The target is a barstar (barnase inhibitor) domain-containing protein from Carnobacteriaceae, with the sequence: MKNKIYYVTSKQWEFVYNNMNKDNLMYFEIDGKEIQTVHAFIDAMIETFRLPDEHRYRFTEPERINGTNWPAFRDRMTDLLWFDDWTAPICFVIKNFSQFIVETKSDREHANDSEYIRDKEYIMWNFEEVILPFWEEEIEQIVVGGEKRVFNVYCVD

The starting design is a 66-residue minibinder: NSPRGPSAASLAAARKFLAALLDKYPDLTTEENLEILAIYQADQGFDYSPEEMREILAEVKAEHNR

Structure prediction before any mutation:
Amino acid sequence: MKNKIYYVTSKQWEFVYNNMNKDNLMYFEIDGKEIQTVHAFIDAMIETFRLPDEHRYRFTEPERINGTNWPAFRDRMTDLLWFDDWTAPICFVIKNFSQFIVETKSDREHANDSEYIRDKEYIMWNFEEVILPFWEEEIEQIVVGGEKRVFNVYCVD
Amino acid sequence: NSPRGPSAASLAAARKFLAALLDKYPDLTTEENLEILAIYQADQGFDYSPEEMREILAEVKAEHNR
Repeated sequence: MKNKIYYVTSKQWEFVYNNMNKDNLMYFEIDGKEIQTVHAFIDAMIETFRLPDEHRYRFTEPERINGTNWPAFRDRMTDLLWFDDWTAPICFVIKNFSQFIVETKSDREHANDSEYIRDKEYIMWNFEEVILPFWEEEIEQIVVGGEKRVFNVYCVD
Repeated sequence: NSPRGPSAASLAAARKFLAALLDKYPDLTTEENLEILAIYQADQGFDYSPEEMREILAEVKAEHNR
């Protein structure tokens, strides 16, 4: 089974969630309705995942013009050792996904740049190309004694 | 599909889930039911193939509609 980003309706997700076994599941949720900037996203992730050293994410190294320390963010999302359970499946839900970071100032400023990646898509790229593959397979290659972990993302509308 | 297959507990859980789905949303197509089961199993520790899911659904539908 591969770690994936699922795009689901509210009806599908409500039914699944209400009928799943949650005893050994680590559940994390953010509400896309109230998150319209990358900084708001990072703040929500710090709170929800209890990311340590929150001041590091606000001291920008310019990987992207939006001023977010993405290497630090990815480092923490591929760590998670501050939680007591290191084996439970991770279920991360983004509610109201269509309202999540619809258009940032950076998106507008770069509208004519064919190489620019919109902030919402870049956030999802971090999960799709770095975080989810790390837990699915790379951890066994990179971390001595590391074991695979289920980590799925549910984008709900 | 390992040579031993999923556990009896996994099959019972999948059957129970599908029965509840058919009861609550009787108008869903086969493909809609399978999509929802695939979402359900993602975090539940079992990994039925599409063919296995179709077989389970067919059996549950037969039992549910009697």

The site has two adjoining parts. A target helix presents Lys11, Gln12, Trp13, Phe15, Val16 and Asn19, with Met20, Asn21 and Leu25 in the loop beyond. Beside it, strands contribute Tyr6, Val8, Cys91, Asn152 and Tyr154. The binder's first helix lies against target Phe15, while its second spans both parts. All structures and effects on binding here are a model's predictions, not measurements.

Each round alters the template, meaning the best design so far, which is initially the starting design. Substitutions always refer to the binder.

Round 1 is p.Ala38Asp, in the second helix, where the alanine has no consistent target contact. Compared with the template, it is predicted to reduce affinity. The aspartate forms a salt bridge with target Lys4 and rests on Tyr6, but the binder shifts. Despite some new contacts, binder Ile39 loses target Val8 and Trp13, and binder Tyr40 loses Met20. The salt bridge may not repay that lost hydrophobic packing.

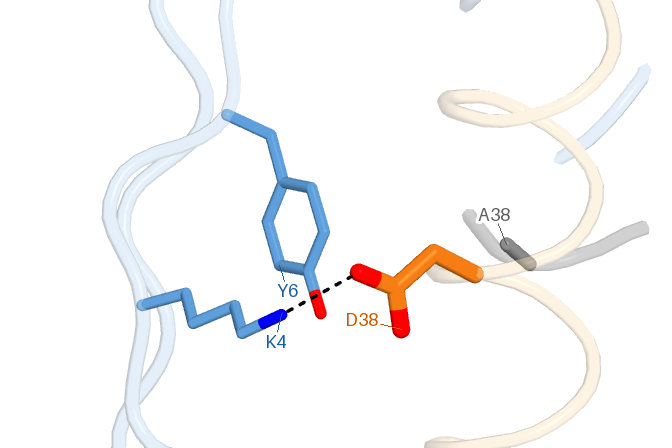
Binder p.Ala38Asp near target Lys4 and Tyr6, with the old side chain gray, the new one orange and target residues blue. The close-ups each come from a single predicted structure, whose polar contacts are dashed; the text follows the consensus of the predictions, so the two can differ.

Round 2 is p.Phe46Tyr, at a loop residue that grazes target Met1. The thing to know is that it greatly weakens the modelled interaction. The tyrosine makes no lasting target contact, so the interface does not explain the cost of one added hydroxyl.

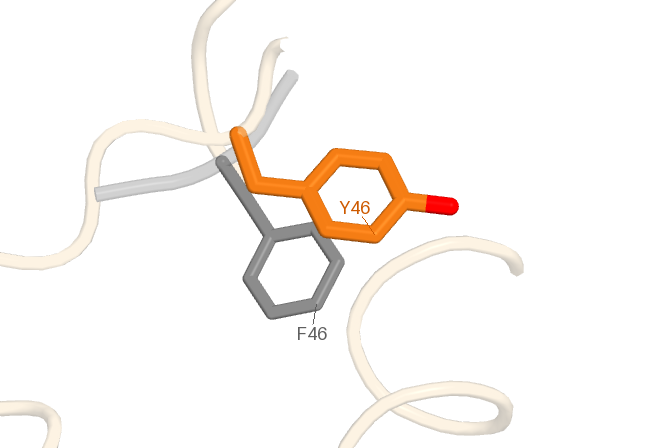
Binder p.Phe46Tyr, with no target residue close enough to draw.

Round 3 combines p.Ala38Asp with p.Gln41Met, both in the second helix. Ala38 has no regular partner, and Gln41 only brushes target Met1. This variant is expected to be a much weaker binder than the template. The model cannot place it reliably, leaving no contacts to interpret.

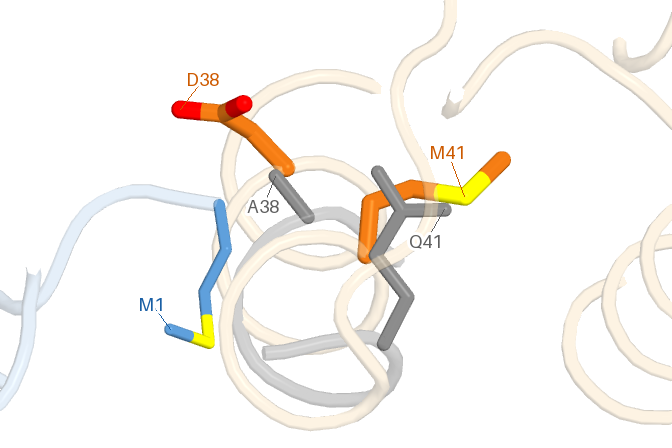
Binder p.Ala38Asp and p.Gln41Met, with target Met1.

Round 4 takes p.Gln41Met alone, replacing the amide that brushes target Met1. The predicted interface is far worse than the template's. Again the binder's placement is uncertain. Methionine is thus enough to upset this template, although so marginal a contact hardly explains why.

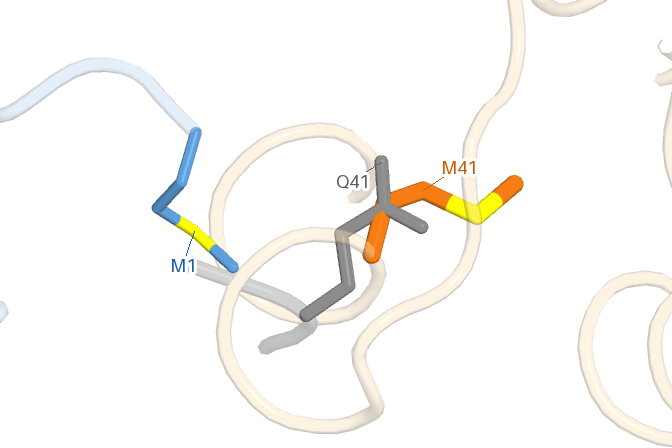
Binder p.Gln41Met, with target Met1.

Round 5 is p.Lys24Asp, in the first helix, where the lysine lies against target Phe15. The computed verdict is a badly impaired binder. Aspartate still touches Phe15, but binder Ile39 loses target Trp13. A short, negative side chain probably suits an aromatic ring less well than lysine's long hydrocarbon stem and positive tip.

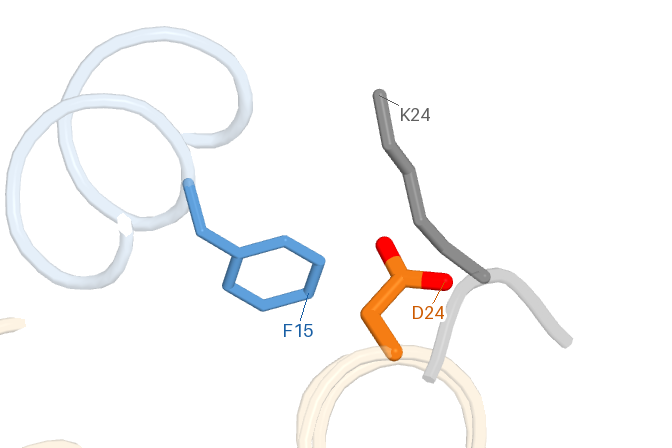
Binder p.Lys24Asp, with target Phe15.

Round 6 pairs p.Gly5Ala with p.Ala42Gly. Gly5, in the opening loop, has no steady partner; Ala42, in the second helix, sits on target Tyr6 and hydrogen bonds to Asn152 through backbone. The modelled interface is plausibly much less stable. No dependable arrangement emerges. Glycine removes a packing methyl and may loosen the helix, but the change at position 5 could also contribute.

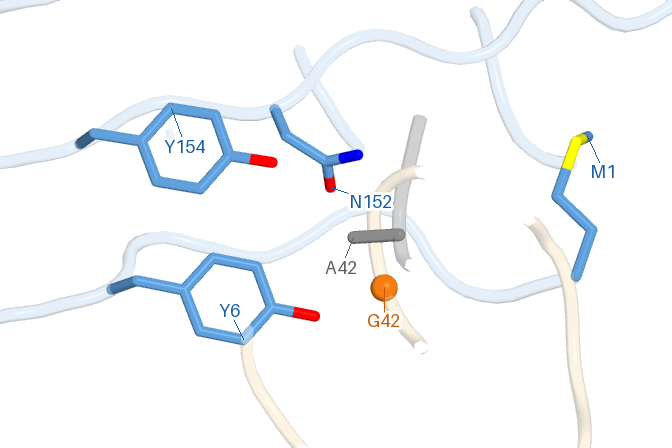
Binder p.Ala42Gly, with target Met1, Tyr6, Asn152 and Tyr154.

Round 7 brings p.Leu21Met and p.Asp43Arg. Leu21, in the first helix, contacts target Phe15. Asp43, in the second, lies against target Leu25 and Tyr154 and hydrogen bonds to Asn152 and Tyr154. The pair is predicted to reduce affinity sharply. The model finds no convincing complex. Arginine may be too long and too charged for this position, though its effect cannot be separated from methionine's.

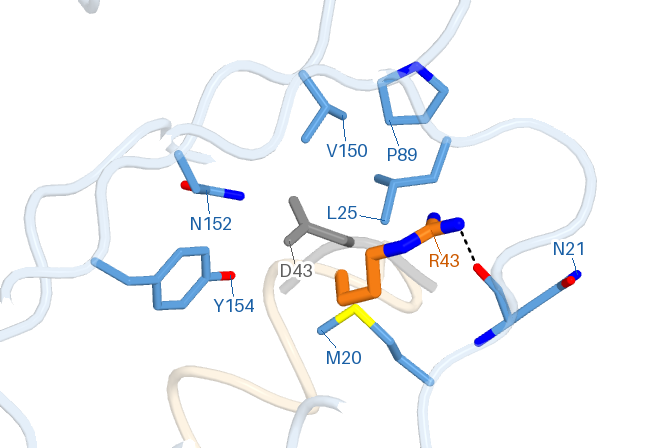
Binder p.Asp43Arg, with target residues including Met20, Leu25, Asn152 and Tyr154.

Round 8 is p.Tyr25Phe, in the loop after the first helix, where tyrosine contacts target Lys11 and Phe15. This greatly weakens the predicted interaction. Phenylalanine keeps Phe15 but loses Lys11. The hydroxyl seems to matter, perhaps by offering a polar edge to the lysine, although no hydrogen bond between them is modelled.

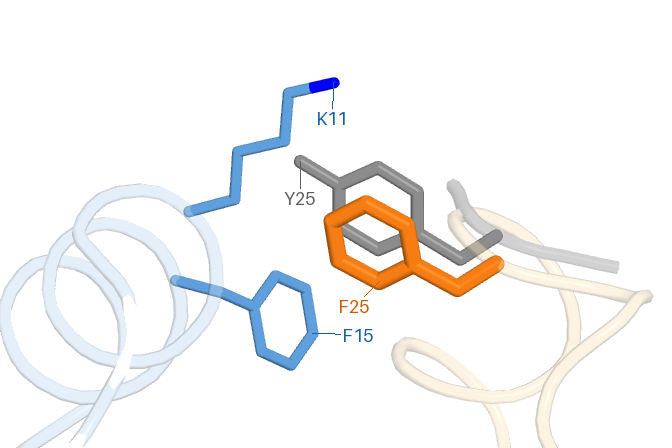
Binder p.Tyr25Phe, with target Lys11 and Phe15.

Round 9 is p.Ala42Met, replacing the small residue that meets target Tyr6 and Asn152. The variant is expected to bind far more weakly than the template. Its position on the target is unresolved. The helix approaches the target strands closely here, and a long side chain probably has no room.

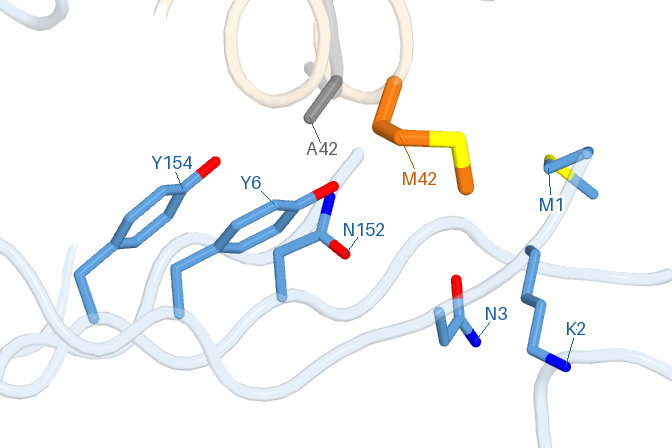
Binder p.Ala42Met, with target residues including Tyr6, Asn152 and Tyr154.

Round 10 joins p.Phe17Tyr and p.Lys24Tyr in the first helix. Phe17 covers target Phe15, Val16 and Asn19, and Lys24 flanks Phe15. The computed interface is far poorer than the template's. No reliable docking results. A hydroxyl in a largely nonpolar contact or an extra ring crowding Phe15 could each be responsible.

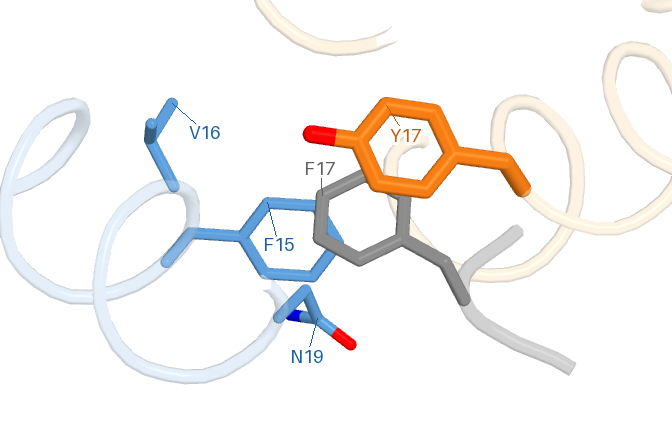
Binder p.Phe17Tyr, with target Phe15, Val16 and Asn19.

Round 11 combines p.Tyr40Phe and p.Asp47Glu. Tyr40, in the second helix, rests on target Val16 and Met20; Asp47, in the following loop, touches target Met1 and hydrogen bonds to its backbone. The prediction is a severely impaired binder. With no trustworthy complex, we cannot tell whether the missing hydroxyl or the longer acid matters more.

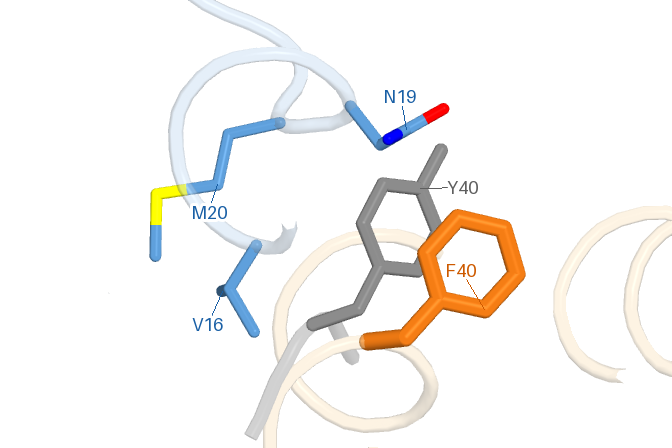
Binder p.Tyr40Phe, with target Val16, Asn19 and Met20.

Round 12 pairs p.Ala20Val with p.Asp43Glu. Ala20, in the first helix, skims target Phe15 and Asn19, while Asp43 hydrogen bonds to target Asn152 and Tyr154. The interface is predicted to be much less stable. The binder finds no clear seat. Glutamate keeps the charge and adds length, which may fit poorly, but valine's bulk at position 20 is another candidate.

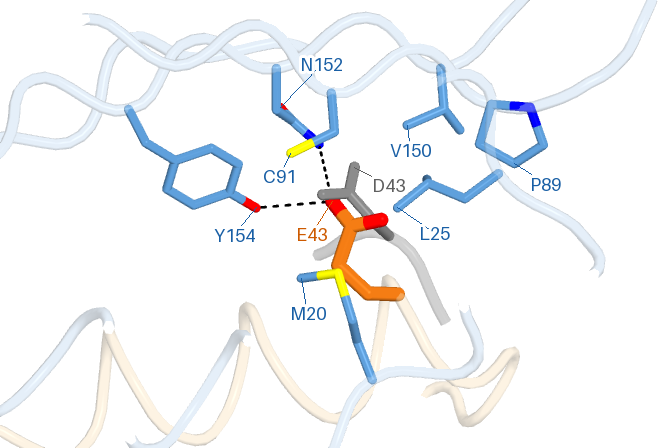
Binder p.Asp43Glu, with target residues including Met20, Cys91, Asn152 and Tyr154.

Round 13 is p.Asp43Val, replacing the acid that touches target Leu25 and hydrogen bonds to Asn152 and Tyr154. Compared with the template, it is predicted to enhance affinity greatly. Valine nestles among target Trp13, Met20, Cys91 and Tyr154, with a backbone hydrogen bond to Tyr154. Binder Ala42 also gains packing and a backbone hydrogen bond with Tyr154.

The likely explanation is that this is a hydrophobic pocket. Burying a charge means stripping away its water, a cost that aspartate's hydrogen bonds may not cover. A compact, nonpolar side chain avoids that cost, which also fits the poor predictions for the arginine and glutamate variants. The Val43 design becomes the template.

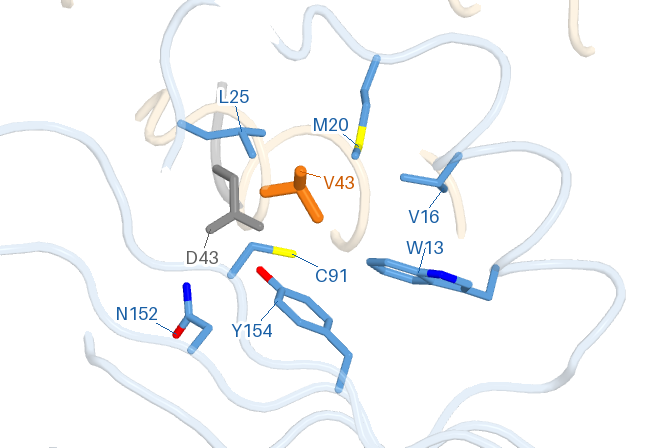
Binder p.Asp43Val, with target residues including Trp13, Met20, Cys91 and Tyr154.

Round 14 brings p.Ile36Leu and p.Ala42Tyr, both in the second helix. Ile36 contacts target Gln12; Ala42 now sits on target Tyr6 and Tyr154, with backbone hydrogen bonds to Asn152 and Tyr154. Together the substitutions greatly weaken the predicted interaction. No credible placement remains. Crowding at position 42 would agree with round 9, although the leucine is not tested separately.

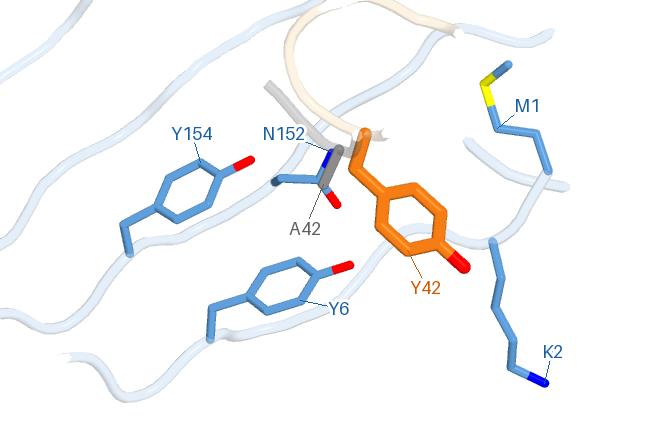
Binder p.Ala42Tyr, with target residues including Tyr6, Asn152 and Tyr154.

Round 15 combines p.Phe17Trp and p.Tyr40Met. In this template Phe17 covers target Phe15, Val16 and Asn19, and Tyr40 rests on Met20. The variant is expected to be a much weaker binder. Tryptophan only grazes target Phe15 and Asn19, while methionine reaches Val16, Asn19 and Met20. Binder Ala20 and Ile36 gain contact with Phe15, and Lys24 loses it. The larger ring may disturb the fit around Phe15, but neither substitution is isolated.

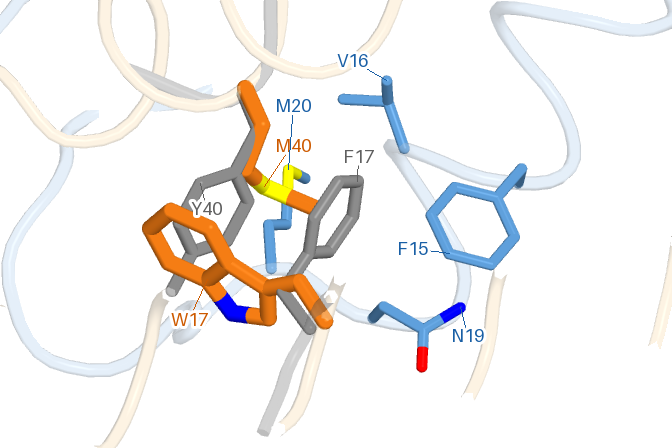
Binder p.Phe17Trp and p.Tyr40Met, with target Phe15, Val16, Asn19 and Met20.

Round 16 applies p.Ala38Asp and p.Gln41Met to the Val43 template, where Ala38 has no steady partner and Gln41 lies against target Met1. The predicted interface is better than the template's. Asp38 just brushes target Tyr6, and Met41 just brushes Met1. The new contacts arise elsewhere: binder Asn1 meets target Thr87, and binder Pro3 meets Met1 and Val150.

The two side chains' own contacts do not explain the gain, and neither can take sole credit. The same pair fared very badly in round 3, so its effect depends on position 43, perhaps because valine anchors the helix more securely. Both substitutions enter the template.

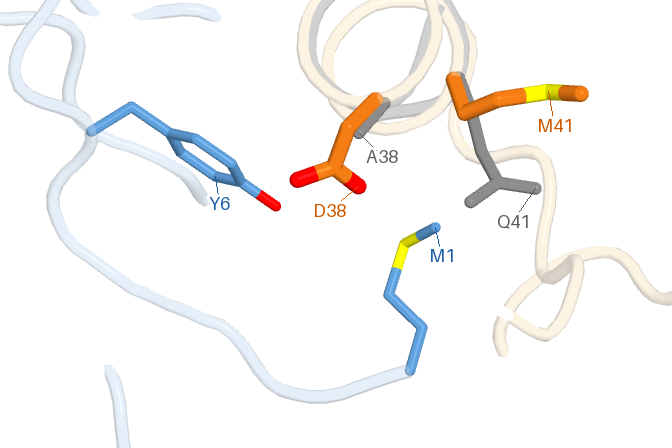
Binder p.Ala38Asp and p.Gln41Met, with target Met1 and Tyr6.

Round 17 is p.Asn1Met with p.Pro3Ser, in the opening loop. Asn1 touches and hydrogen bonds to target Thr87, and Pro3 rests on target Met1 and Val150. The computed verdict is a roughly equivalent binder. Neither replacement holds a target contact, suggesting that these terminal contacts add little and are unlikely to explain the previous gain. The template is unchanged.

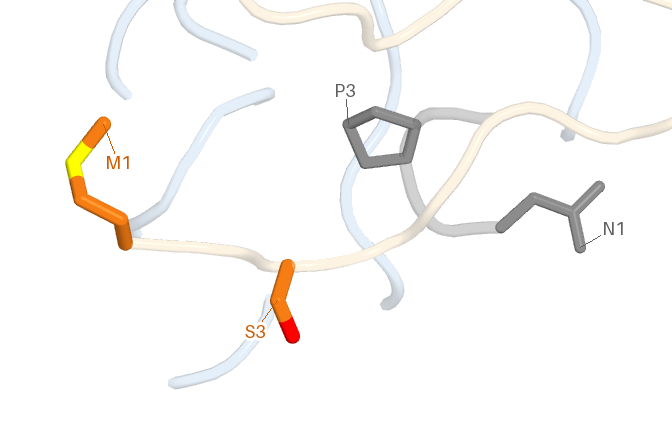
Binder p.Asn1Met and p.Pro3Ser, with the old binder laid onto the new pose and no target residue close enough to draw.

Round 18 is p.Ile36Phe, at the second-helix residue that contacts target Gln12. The modelled interface is plausibly about as stable as before. Phenylalanine spreads across target Lys11, Gln12 and Phe15, while binder Asn1 loses its packing on Thr87. There seems to be room for a ring here, but the broader contact brings no clear benefit, and the template keeps isoleucine.

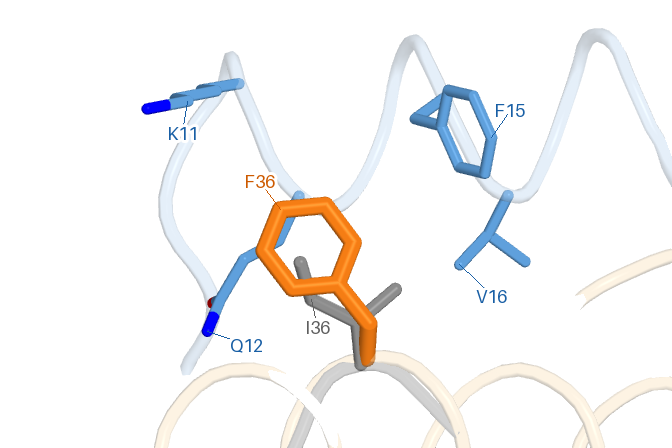
Binder p.Ile36Phe, with target Lys11, Gln12, Phe15 and Val16.

The best design overall comes from round 16 and carries p.Ala38Asp, p.Gln41Met and p.Asp43Val. It is predicted to bind far better than the starting design, with a confidently modelled interface. Its sequence is: NSPRGPSAASLAAARKFLAALLDKYPDLTTEENLEILDIYMAVQGFDYSPEEMREILAEVKAEHNR

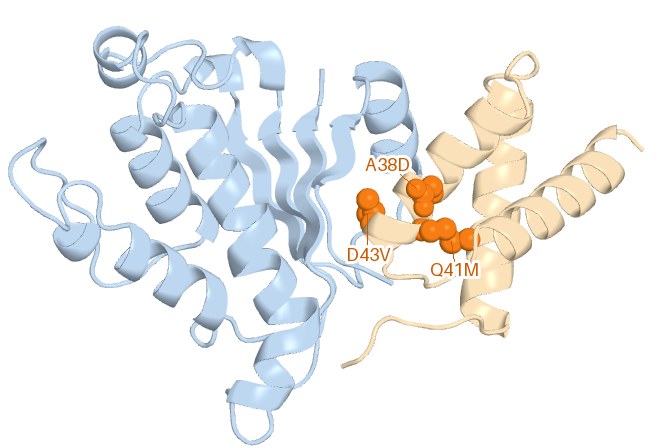
The final complex, with the target pale blue, the binder pale orange and side chains that differ from the start as orange spheres.

What the predictions favor most clearly is a compact hydrophobic side chain at binder position 43, filling the pocket of target Trp13, Met20, Cys91 and Tyr154. Next to it they favor alanine at 42, small enough to allow backbone hydrogen bonds with target Asn152 and Tyr154. Binder Ile39, never varied, extends the nonpolar contact to target Val8, Trp13 and Val16.

Around target Phe15, the preferred binder residues remain Phe17, Leu21, Lys24 and Tyr25, with direct evidence for the lysine and for tyrosine's hydroxyl. Binder Tyr40 covers target Val16 and Met20, while Gln44 and Asp47 hydrogen bond to the backbones of target Asn21 and Met1, though none of these three is tested alone. Position 36 accepts isoleucine or phenylalanine, and positions 1 and 3 appear tolerant.

The predictions argue against charge at 43, bulk at 42, aspartate at 24 and tyrosine at 46. They favor Asp38 and Met41 only as a pair, and only with Val43 already in place.